User: The target is a CENP-V/GFA domain-containing protein from Alphaproteobacteria.

Target sequence: MADARCSCGALRLMLSEPAKLVVACHCLDCQRRTGAPFGVGAFYPVDAVAISGTSKEFTREAASGGKVHTYFCPSCGSSVYWKADNLPSFVGVAVGAMADPKFPAPARSVFEQSKHDWVQIEGAEHFQQSSAAKNSN

Starting antibody Fv, with heavy (H:) and light (L:) chains each numbered sequentially: VH: EVQLVQSGAEVKKPGSSVKVSCKASGGTLGDATINWVRQAPGQGLEWMGGILRYFNLVNYAQKFQGRVTITADESTSTAYMELSSLRSEDTAVYFCARESYDEGGRSDIWGQGTMVTVSS VL: QSVLTQPPSASGTPGLRVTISCSGSSSNIGINYVNWYQHLPGTAPKLLIHSNSKRPSGVPDRFSGSKSGTSASLAISGLQSEDEADYYCAATDSRTRDWVFGGGTKLTVL

The two are predicted to dock like this:
């Protein structure tokens, strides 16, 4: 069981199953959202996520259509989790919000076309764009 | 309203392969995992593997690693499980099941089952 | 041998309560959610309990689940004759990453 929270502790998630996938994402939206050279997200089934506290939503358009709903703490500003319209069965959780250096490493590194040259994600499968299913369209 | 409809019963010889299909009717395969579970006569339920199609992620039970292949074809809304090098102990009913998550919480959708008999 | 251990059989009296146990380890039930399935022969299995204690829509509240340490329990109150079925616990085993089922419990309603 993992525990994610914003900087001030007011927004918390309890995670009661292992993540289905851990991803390092180098897309520019993830860079802007985190203020870091990349973001790391873990995807959980919605029934594995218990959310407490207050969040504020920021919604952006996804390139694939539909929207990404990001949720941040209104008190301290930490972006903690998100939901995508095209993935309604899952919640994305910021791995940094776990504040756990033993959290499992990313299995995939995606959107490397916008990765900083000095960043390396060891042990991951690497993708220039999304790692979503090949036969979708 | 979505139903999972599986292919019909099969009789196979030892050493051959079987490919069972699982078609989503009235909807799509969805974004959640499709699992394959079997039950041999007089035995309990046994997970074989699952596919999370959206992420191109397939997991196989340790027992079946190397003999089972799980795939999906989104254009036909059909998942497949193929088991090779069949033995008599592979005689079983094979089920597909889809995890489903909605505002009311989790629910599962199961196919009707496919009987596979392995006999010489 | 099942990774998750259940009694092979159980019996109960109509109107009363029965409990079915499931014993695992720190690598499965100890850290992961437990599900329970009802299986009537000739039909597909049915999810009764997910996430240790939560009921899917349409499952009567006389079915309840709980977890303590490395063990889980399914309780059925107000037992009815149609509850006669096989019951399976299931959990992910983090050591193998397999989704594992218990050996099953045949419930007889007397």
């Amino acid at each position: 069981m993992a525990d994610a929270r914003c900087s001030c502790g007011a927004l918390r998630l309890m995670l009661s199953e292992p993540a289905k996938l851990v991803v390092a994402c180098h897309c520019l939206d993830c860079q802007r959202r985190t203020g870091a050279p990349f973001g790391v997200g873990a995807f959980y089934p919605v029934d594995a996520v218990a959310i407490s506290g207050t969040s504020k939503e920021f919604t952006r358009e996804a390139a694939s259509g539909g929207k990404v709903h990001t949720y941040f703490c209104p008190s301290c500003g930490s972006s903690v989790y998100w939901k995508a319209d095209n993935l309604p069965s899952f919640v994305g959780v910021a791995v940094g919000a776990m504040a756990d250096p033993k959290f499992p490493a990313p299995a995939r590194s995606v959107f490397e076309q916008s990765k900083h040259d000095w960043v390396q994600i060891e042990g991951a499968e690497h993708f220039q764009q999304s790692s979503a299913a090949k036969n979708s369209n | 309203e979505v139903q999972l409809v599986q292919s019909g019963a099969e009789v196979k010889k030892p050493g051959s392969s079987v490919k069972v299909s699982c078609k989503a009717s009235g909807g799509t395969l969805g974004d959640a995992t499709i699992n394959w579970v079997r039950q041999a006569p007089g035995q309990g339920l046994e997970w074989m593997g699952g596919i999370l199609r959206y992420f191109n992620l397939v997991n196989y039970a340790q027992k079946f690693q190397g003999r089972v292949t799980i795939t999906a074809d989104e254009s036909t809304s059909t998942a497949y499980m193929e088991l090779s090098s069949l033995r008599s102990e592979d005689t079983a009913v094979y089920f597909c099941a889809r995890e489903s998550y909605d505002e009311g919480g989790r629910s599962d959708i199961w196919g009707q089952g496919t009987m596979v008999t392995v006999s010489s | 041998q099942s990774v998750l251990t259940q009694p092979p059989s159980a019996s109960g009296t109509p109107g009363l309560r029965v409990t079915i146990s499931c014993s695992g380890s720190s690598s499965n039930i100890g850290i992961n959610y437990v599900n329970w399935y009802q299986h009537l022969p000739g039909t597909a299995p049915k999810l009764l309990i997910h996430s240790n204690s939560k009921r899917p829509s349409g499952v009567p509240d006389r079915f309840s689940g709980s977890k303590s340490g490395t063990s889980a329990s399914l309780a059925i109150s107000g037992l009815q004759s149609e509850d006669e079925a096989d019951y399976y616990c299931a959990a992910t085993d983090s050591r193998t990453r397999d989704w594992v089922f218990g050996g099953g419990t045949k419930l007889t309603v007397l």

Advisor: All structures and binding effects here are computed, not measured, and may be mistaken.

User: What happens in the first trial, H:D31Q with L:Y33W?

Advisor: Predicted binding is much weaker. In the parent sequence, H:Asp31 lies against target Leu87, Pro88 and Ser89, hydrogen-bonding to Ser89's side chain and backbone. L:Tyr33 touches target Glu17 and hydrogen-bonds to Ser16. Larger replacements may disrupt these bonds, but the variant has no reliable pose to confirm that.

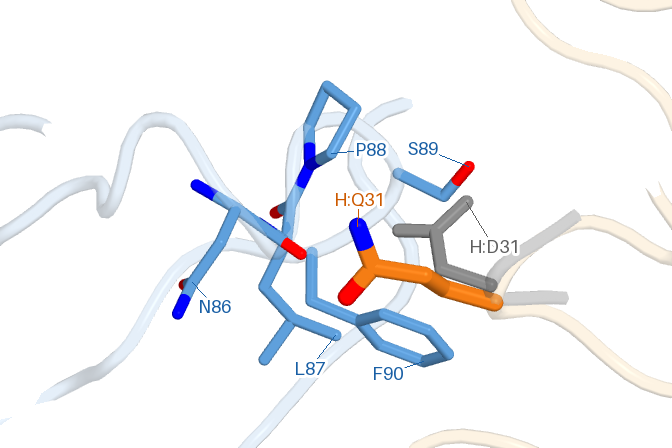
H:D31Q overlaid on the parent pose, with the old side chain gray, the new one orange and target Asn86 through Phe90 blue. Dashes in these pictures mark polar contacts in a single prediction; the text follows the consensus of the predictions, so the two can differ.

User: What about H:D31Y with H:L52V?

Advisor: This pair is expected to hurt. Tyrosine may not reproduce aspartate's bonds to target Ser89, and valine shortens a side chain that rests on target Phe90. Both are inferences, since the new contacts are uncertain.

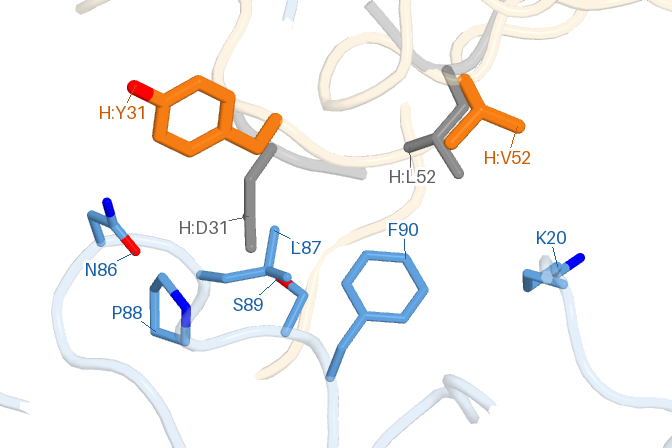
H:D31Y and H:L52V overlaid on the parent pose, near target Lys20, Ser89 and Phe90.

User: And H:D31Q with L:S94D?

Advisor: These mutations are predicted to weaken binding greatly. L:Ser94 only grazes target Pro18, and the variant cannot be placed confidently. H:D31Q now appears in two large losses, suggesting that the target's Ser89 loop prefers a short, charged aspartate, though neither trial isolates it.

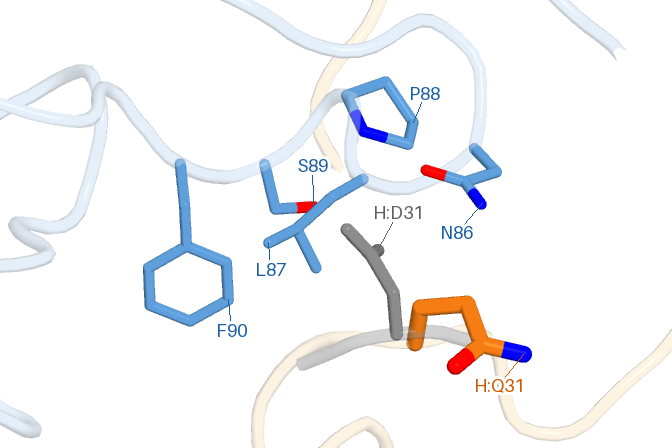
H:D31Q beside target Asn86 through Phe90.

User: How does H:L52Y with H:N56D fare?

Advisor: It is expected to hurt badly. In the parent sequence, H:Leu52 meets target Phe90, and the H:Asn56 backbone hydrogen-bonds to target Arg108. Aspartate could in principle keep a backbone bond, so without a dependable pose the cause stays unclear.

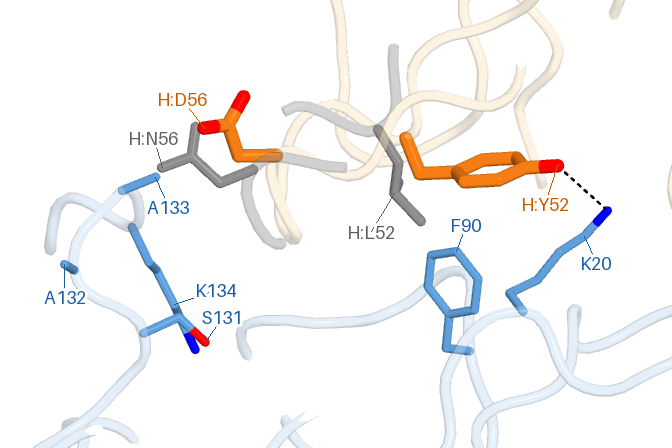
H:N56D and H:L52Y with target Lys20, Phe90 and Ser131 through Lys134.

User: What do H:Y101F and L:S94W do?

Advisor: Predicted binding is far weaker. H:Tyr101 sits against target Pro45, Asp47 and Ser89, and phenylalanine removes a hydroxyl that may suit those partly polar surroundings. Tryptophan might also crowd target Pro18. The modelled complex is too uncertain to distinguish these possibilities.

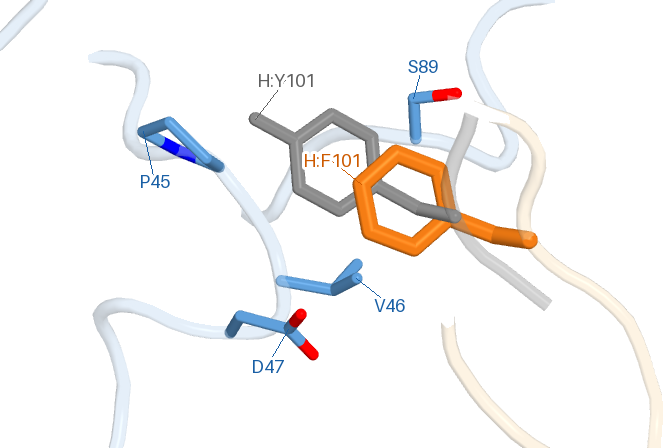
H:Y101F near target Pro45, Val46, Asp47 and Ser89.

User: What about H:F55E with H:N56Q?

Advisor: The pair is predicted to weaken binding sharply. H:Phe55 nestles against target Leu21, Phe43 and Leu87, and both mutated positions originally bond to target Arg108 through their backbones. No trustworthy pose emerges, but putting a charge against that hydrophobic patch is probably costly.

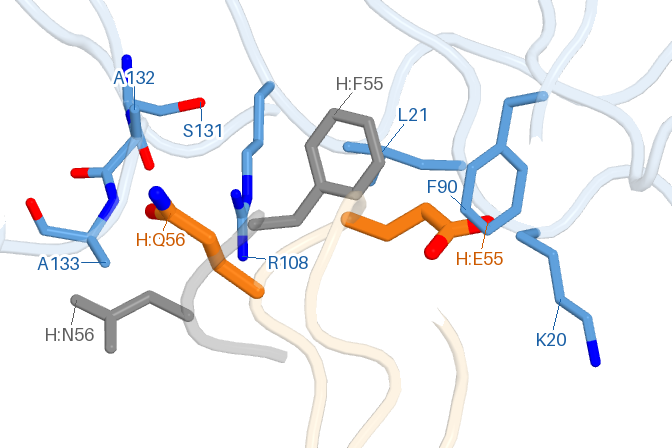
H:F55E and H:N56Q overlaid on the parent pose, near target Leu21, Phe90 and Arg108.

User: And H:E103T with L:Y33R?

Advisor: This is expected to help, and it becomes the parent sequence. L:Arg33 gives up tyrosine's hydrogen bond to target Ser16, but forms salt bridges with Glu17 and Asp47 and touches Ala48. A long, positive side chain seems well suited to these acids. Neither H:Glu103 nor H:Thr103 contacts the target steadily, although removing that negative charge could contribute.

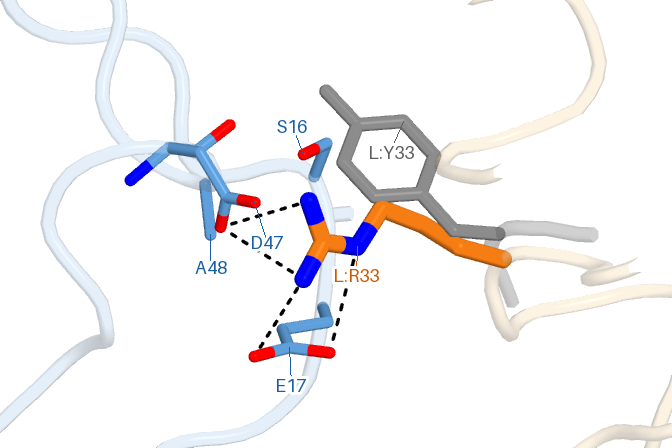
L:Y33R with target Ser16, Glu17, Asp47 and Ala48.

User: How does H:L52W with L:N32F fare?

Advisor: Predicted binding is stronger, so both mutations carry forward. Where leucine met only target Phe90, H:Trp52 also covers Lys20 and Leu21. L:Asn32 just brushed target Pro18, whereas L:Phe32 rests against both Pro18 and Glu17. Elsewhere, H:Ala32 gains contact with target Phe90, and the L:Arg33 backbone bonds to target Glu17. The broad rings probably fill out the interface, though their separate contributions are unknown.

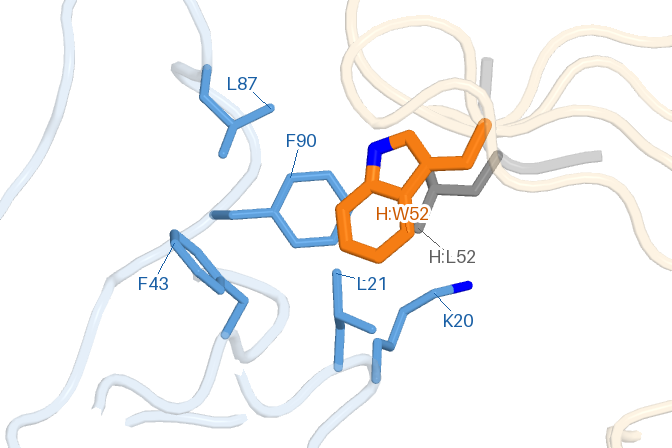
H:L52W among target Lys20, Leu21, Phe43, Leu87 and Phe90.

User: What do H:Y54P and L:S51P do?

Advisor: They are predicted to weaken binding. H:Pro54 keeps tyrosine's contact with target Leu87 but loses Asn86, and L:Pro51 loses serine's faint touch on target Asp47. The pose shifts, and despite some new contacts, H:Asp31 loses its packing against target Leu87 and Pro88 and its bond to the Ser89 backbone. Proline's rigidity may be reshaping the binder's loops.

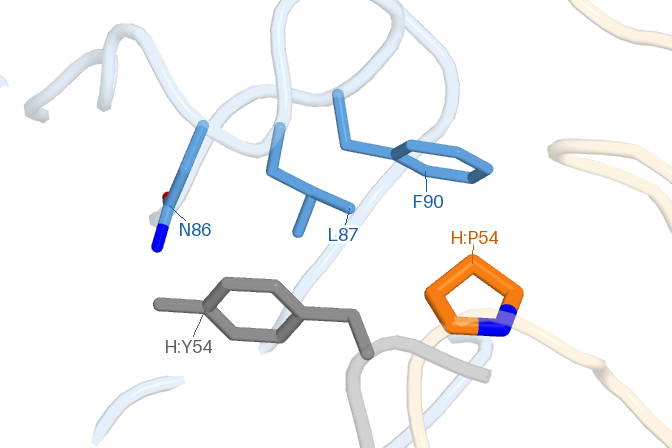
H:Y54P near target Asn86, Leu87 and Phe90.

User: What about H:E99D with H:D102T?

Advisor: Predicted binding is weaker. H:Glu99 forms a salt bridge with target Lys20, which the shorter aspartate apparently cannot reach. H:Asp102 only skims target Val46 and Ser89, and threonine adds just a glancing contact with Pro88. The lost bridge plausibly outweighs the packing gained elsewhere.

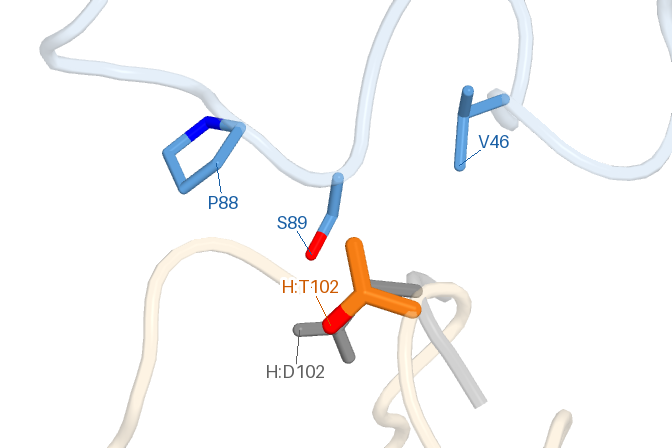
H:D102T beside target Val46, Pro88 and Ser89.

User: And H:W52Y with L:R97Y?

Advisor: These are expected to hurt considerably. They replace the tryptophan spanning target Lys20, Leu21 and Phe90, and an arginine that hydrogen-bonds to the backbone of target Ala19 and Lys20. Tyrosine may fill neither role, but the variant's placement is unresolved.

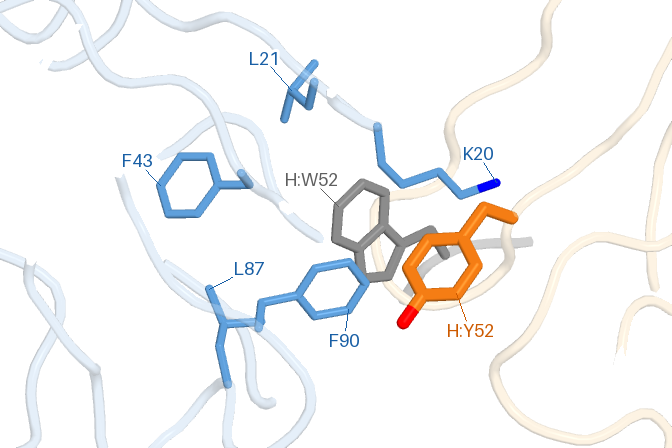
H:W52Y among target Lys20, Leu21, Phe43, Leu87 and Phe90.

User: How does H:W52M with H:G104I fare?

Advisor: Predicted binding is much weaker. H:Met52 still reaches target Lys20 and Phe90 but loses Leu21. H:Ala32 also leaves target Phe90, and the L:Arg33 backbone bond to target Glu17 disappears. A flexible chain seems a poor substitute for tryptophan's flat ring. Neither H:Gly104 nor H:Ile104 makes steady target contact, but losing glycine could strain that loop.

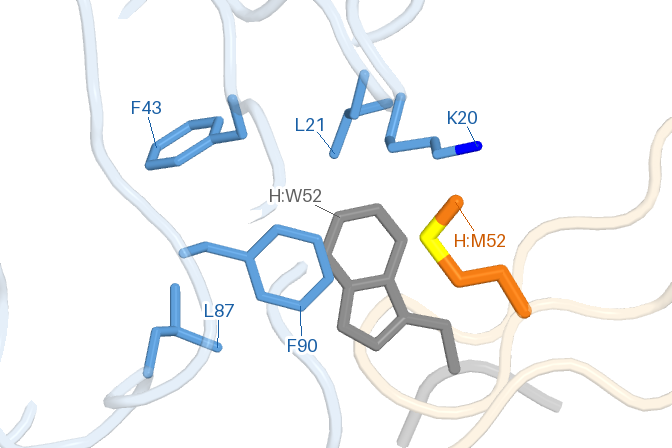
H:W52M among target Lys20, Leu21, Phe43, Leu87 and Phe90.

User: What do H:D31M and L:R33Y do?

Advisor: Together they are predicted to weaken binding substantially. Methionine lacks aspartate's oxygens for bonding to target Ser89, and restoring tyrosine removes the charge that pairs with target Glu17 and Asp47. Either loss could matter, and the new contacts cannot be modelled reliably.

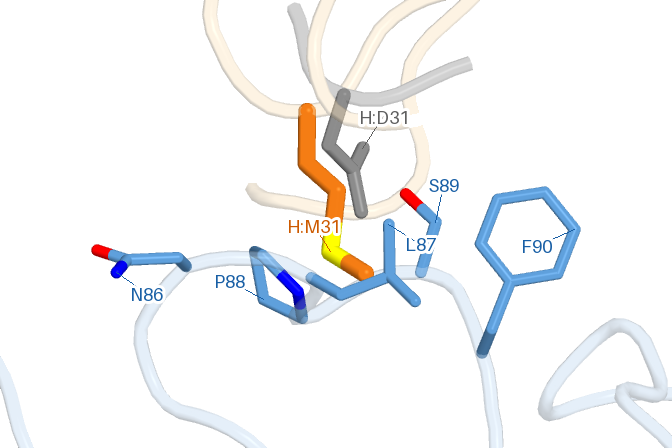
H:D31M overlaid on the parent pose, beside target Asn86 through Phe90.

User: What about L:I31V with L:T92E?

Advisor: This pair is predicted to strengthen binding, and both mutations are kept. L:Ile31 only grazed target Ser16, Glu17 and Pro18, while the smaller valine settles against Pro18. L:Thr92 had no steady contact, but L:Glu92 forms a salt bridge with target Lys20. Closer packing and charge pairing may both contribute.

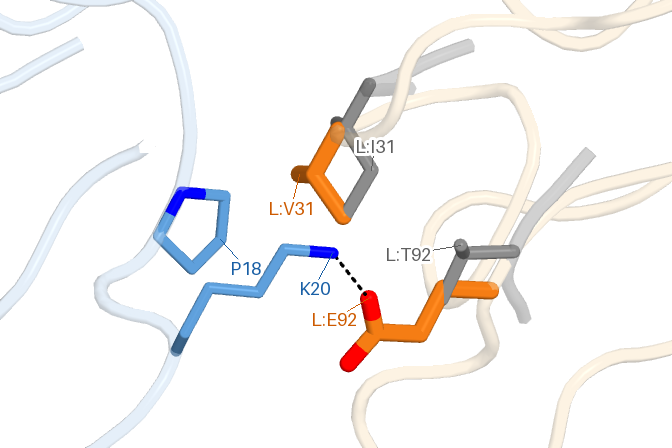
L:I31V and L:T92E with target Pro18 and Lys20.

User: Which design is best overall?

Advisor: The design from that last trial, which carries H:L52W, H:E103T, L:I31V, L:N32F, L:Y33R and L:T92E. Its predicted binding is much stronger than the starting design's, and its interface is modelled confidently.

Final sequence: VH: EVQLVQSGAEVKKPGSSVKVSCKASGGTLGDATINWVRQAPGQGLEWMGGIWRYFNLVNYAQKFQGRVTITADESTSTAYMELSSLRSEDTAVYFCARESYDTGGRSDIWGQGTMVTVSS VL: QSVLTQPPSASGTPGLRVTISCSGSSSNIGVFRVNWYQHLPGTAPKLLIHSNSKRPSGVPDRFSGSKSGTSASLAISGLQSEDEADYYCAAEDSRTRDWVFGGGTKLTVL

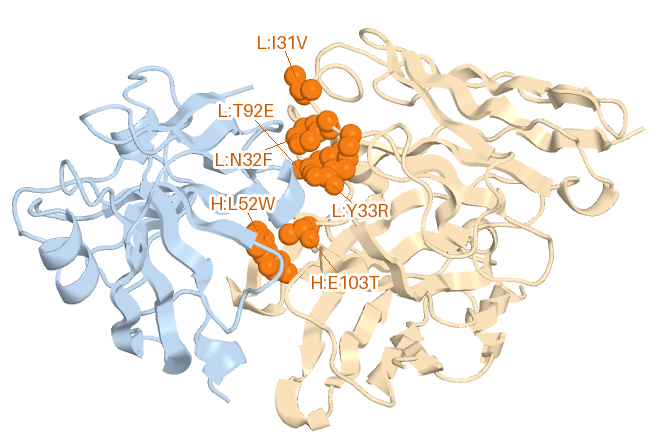
The final complex, with the target pale blue, the binder pale orange and side chains that differ from the start as orange spheres.

User: What does this target want from a binder?

Advisor: The predictions favor broad aromatic side chains on its hydrophobic surfaces: H:Trp52 and H:Phe55 across target Leu21, Phe43, Leu87 and Phe90, with H:Tyr54 at target Asn86 and Leu87 and H:Tyr101 at target Pro45 and Ser89. L:Phe32 and the compact L:Val31 cover target Pro18.

They also favor polar partners with suitable charge and reach: short H:Asp31 for target Ser89, positive L:Arg33 for target Glu17 and Asp47, and negative L:Glu92 for target Lys20. L:Arg97 bonds to the target Ala19 backbone, while the backbones of H:Phe55 and H:Asn56 hold target Arg108.

They disfavor larger neutral replacements for H:Asp31, smaller ones for H:Trp52, a charge in place of H:Phe55, a shortened acid near target Lys20, and prolines at H:Tyr54 and L:Ser51. Because every trial pairs two mutations, each single-position preference remains an inference.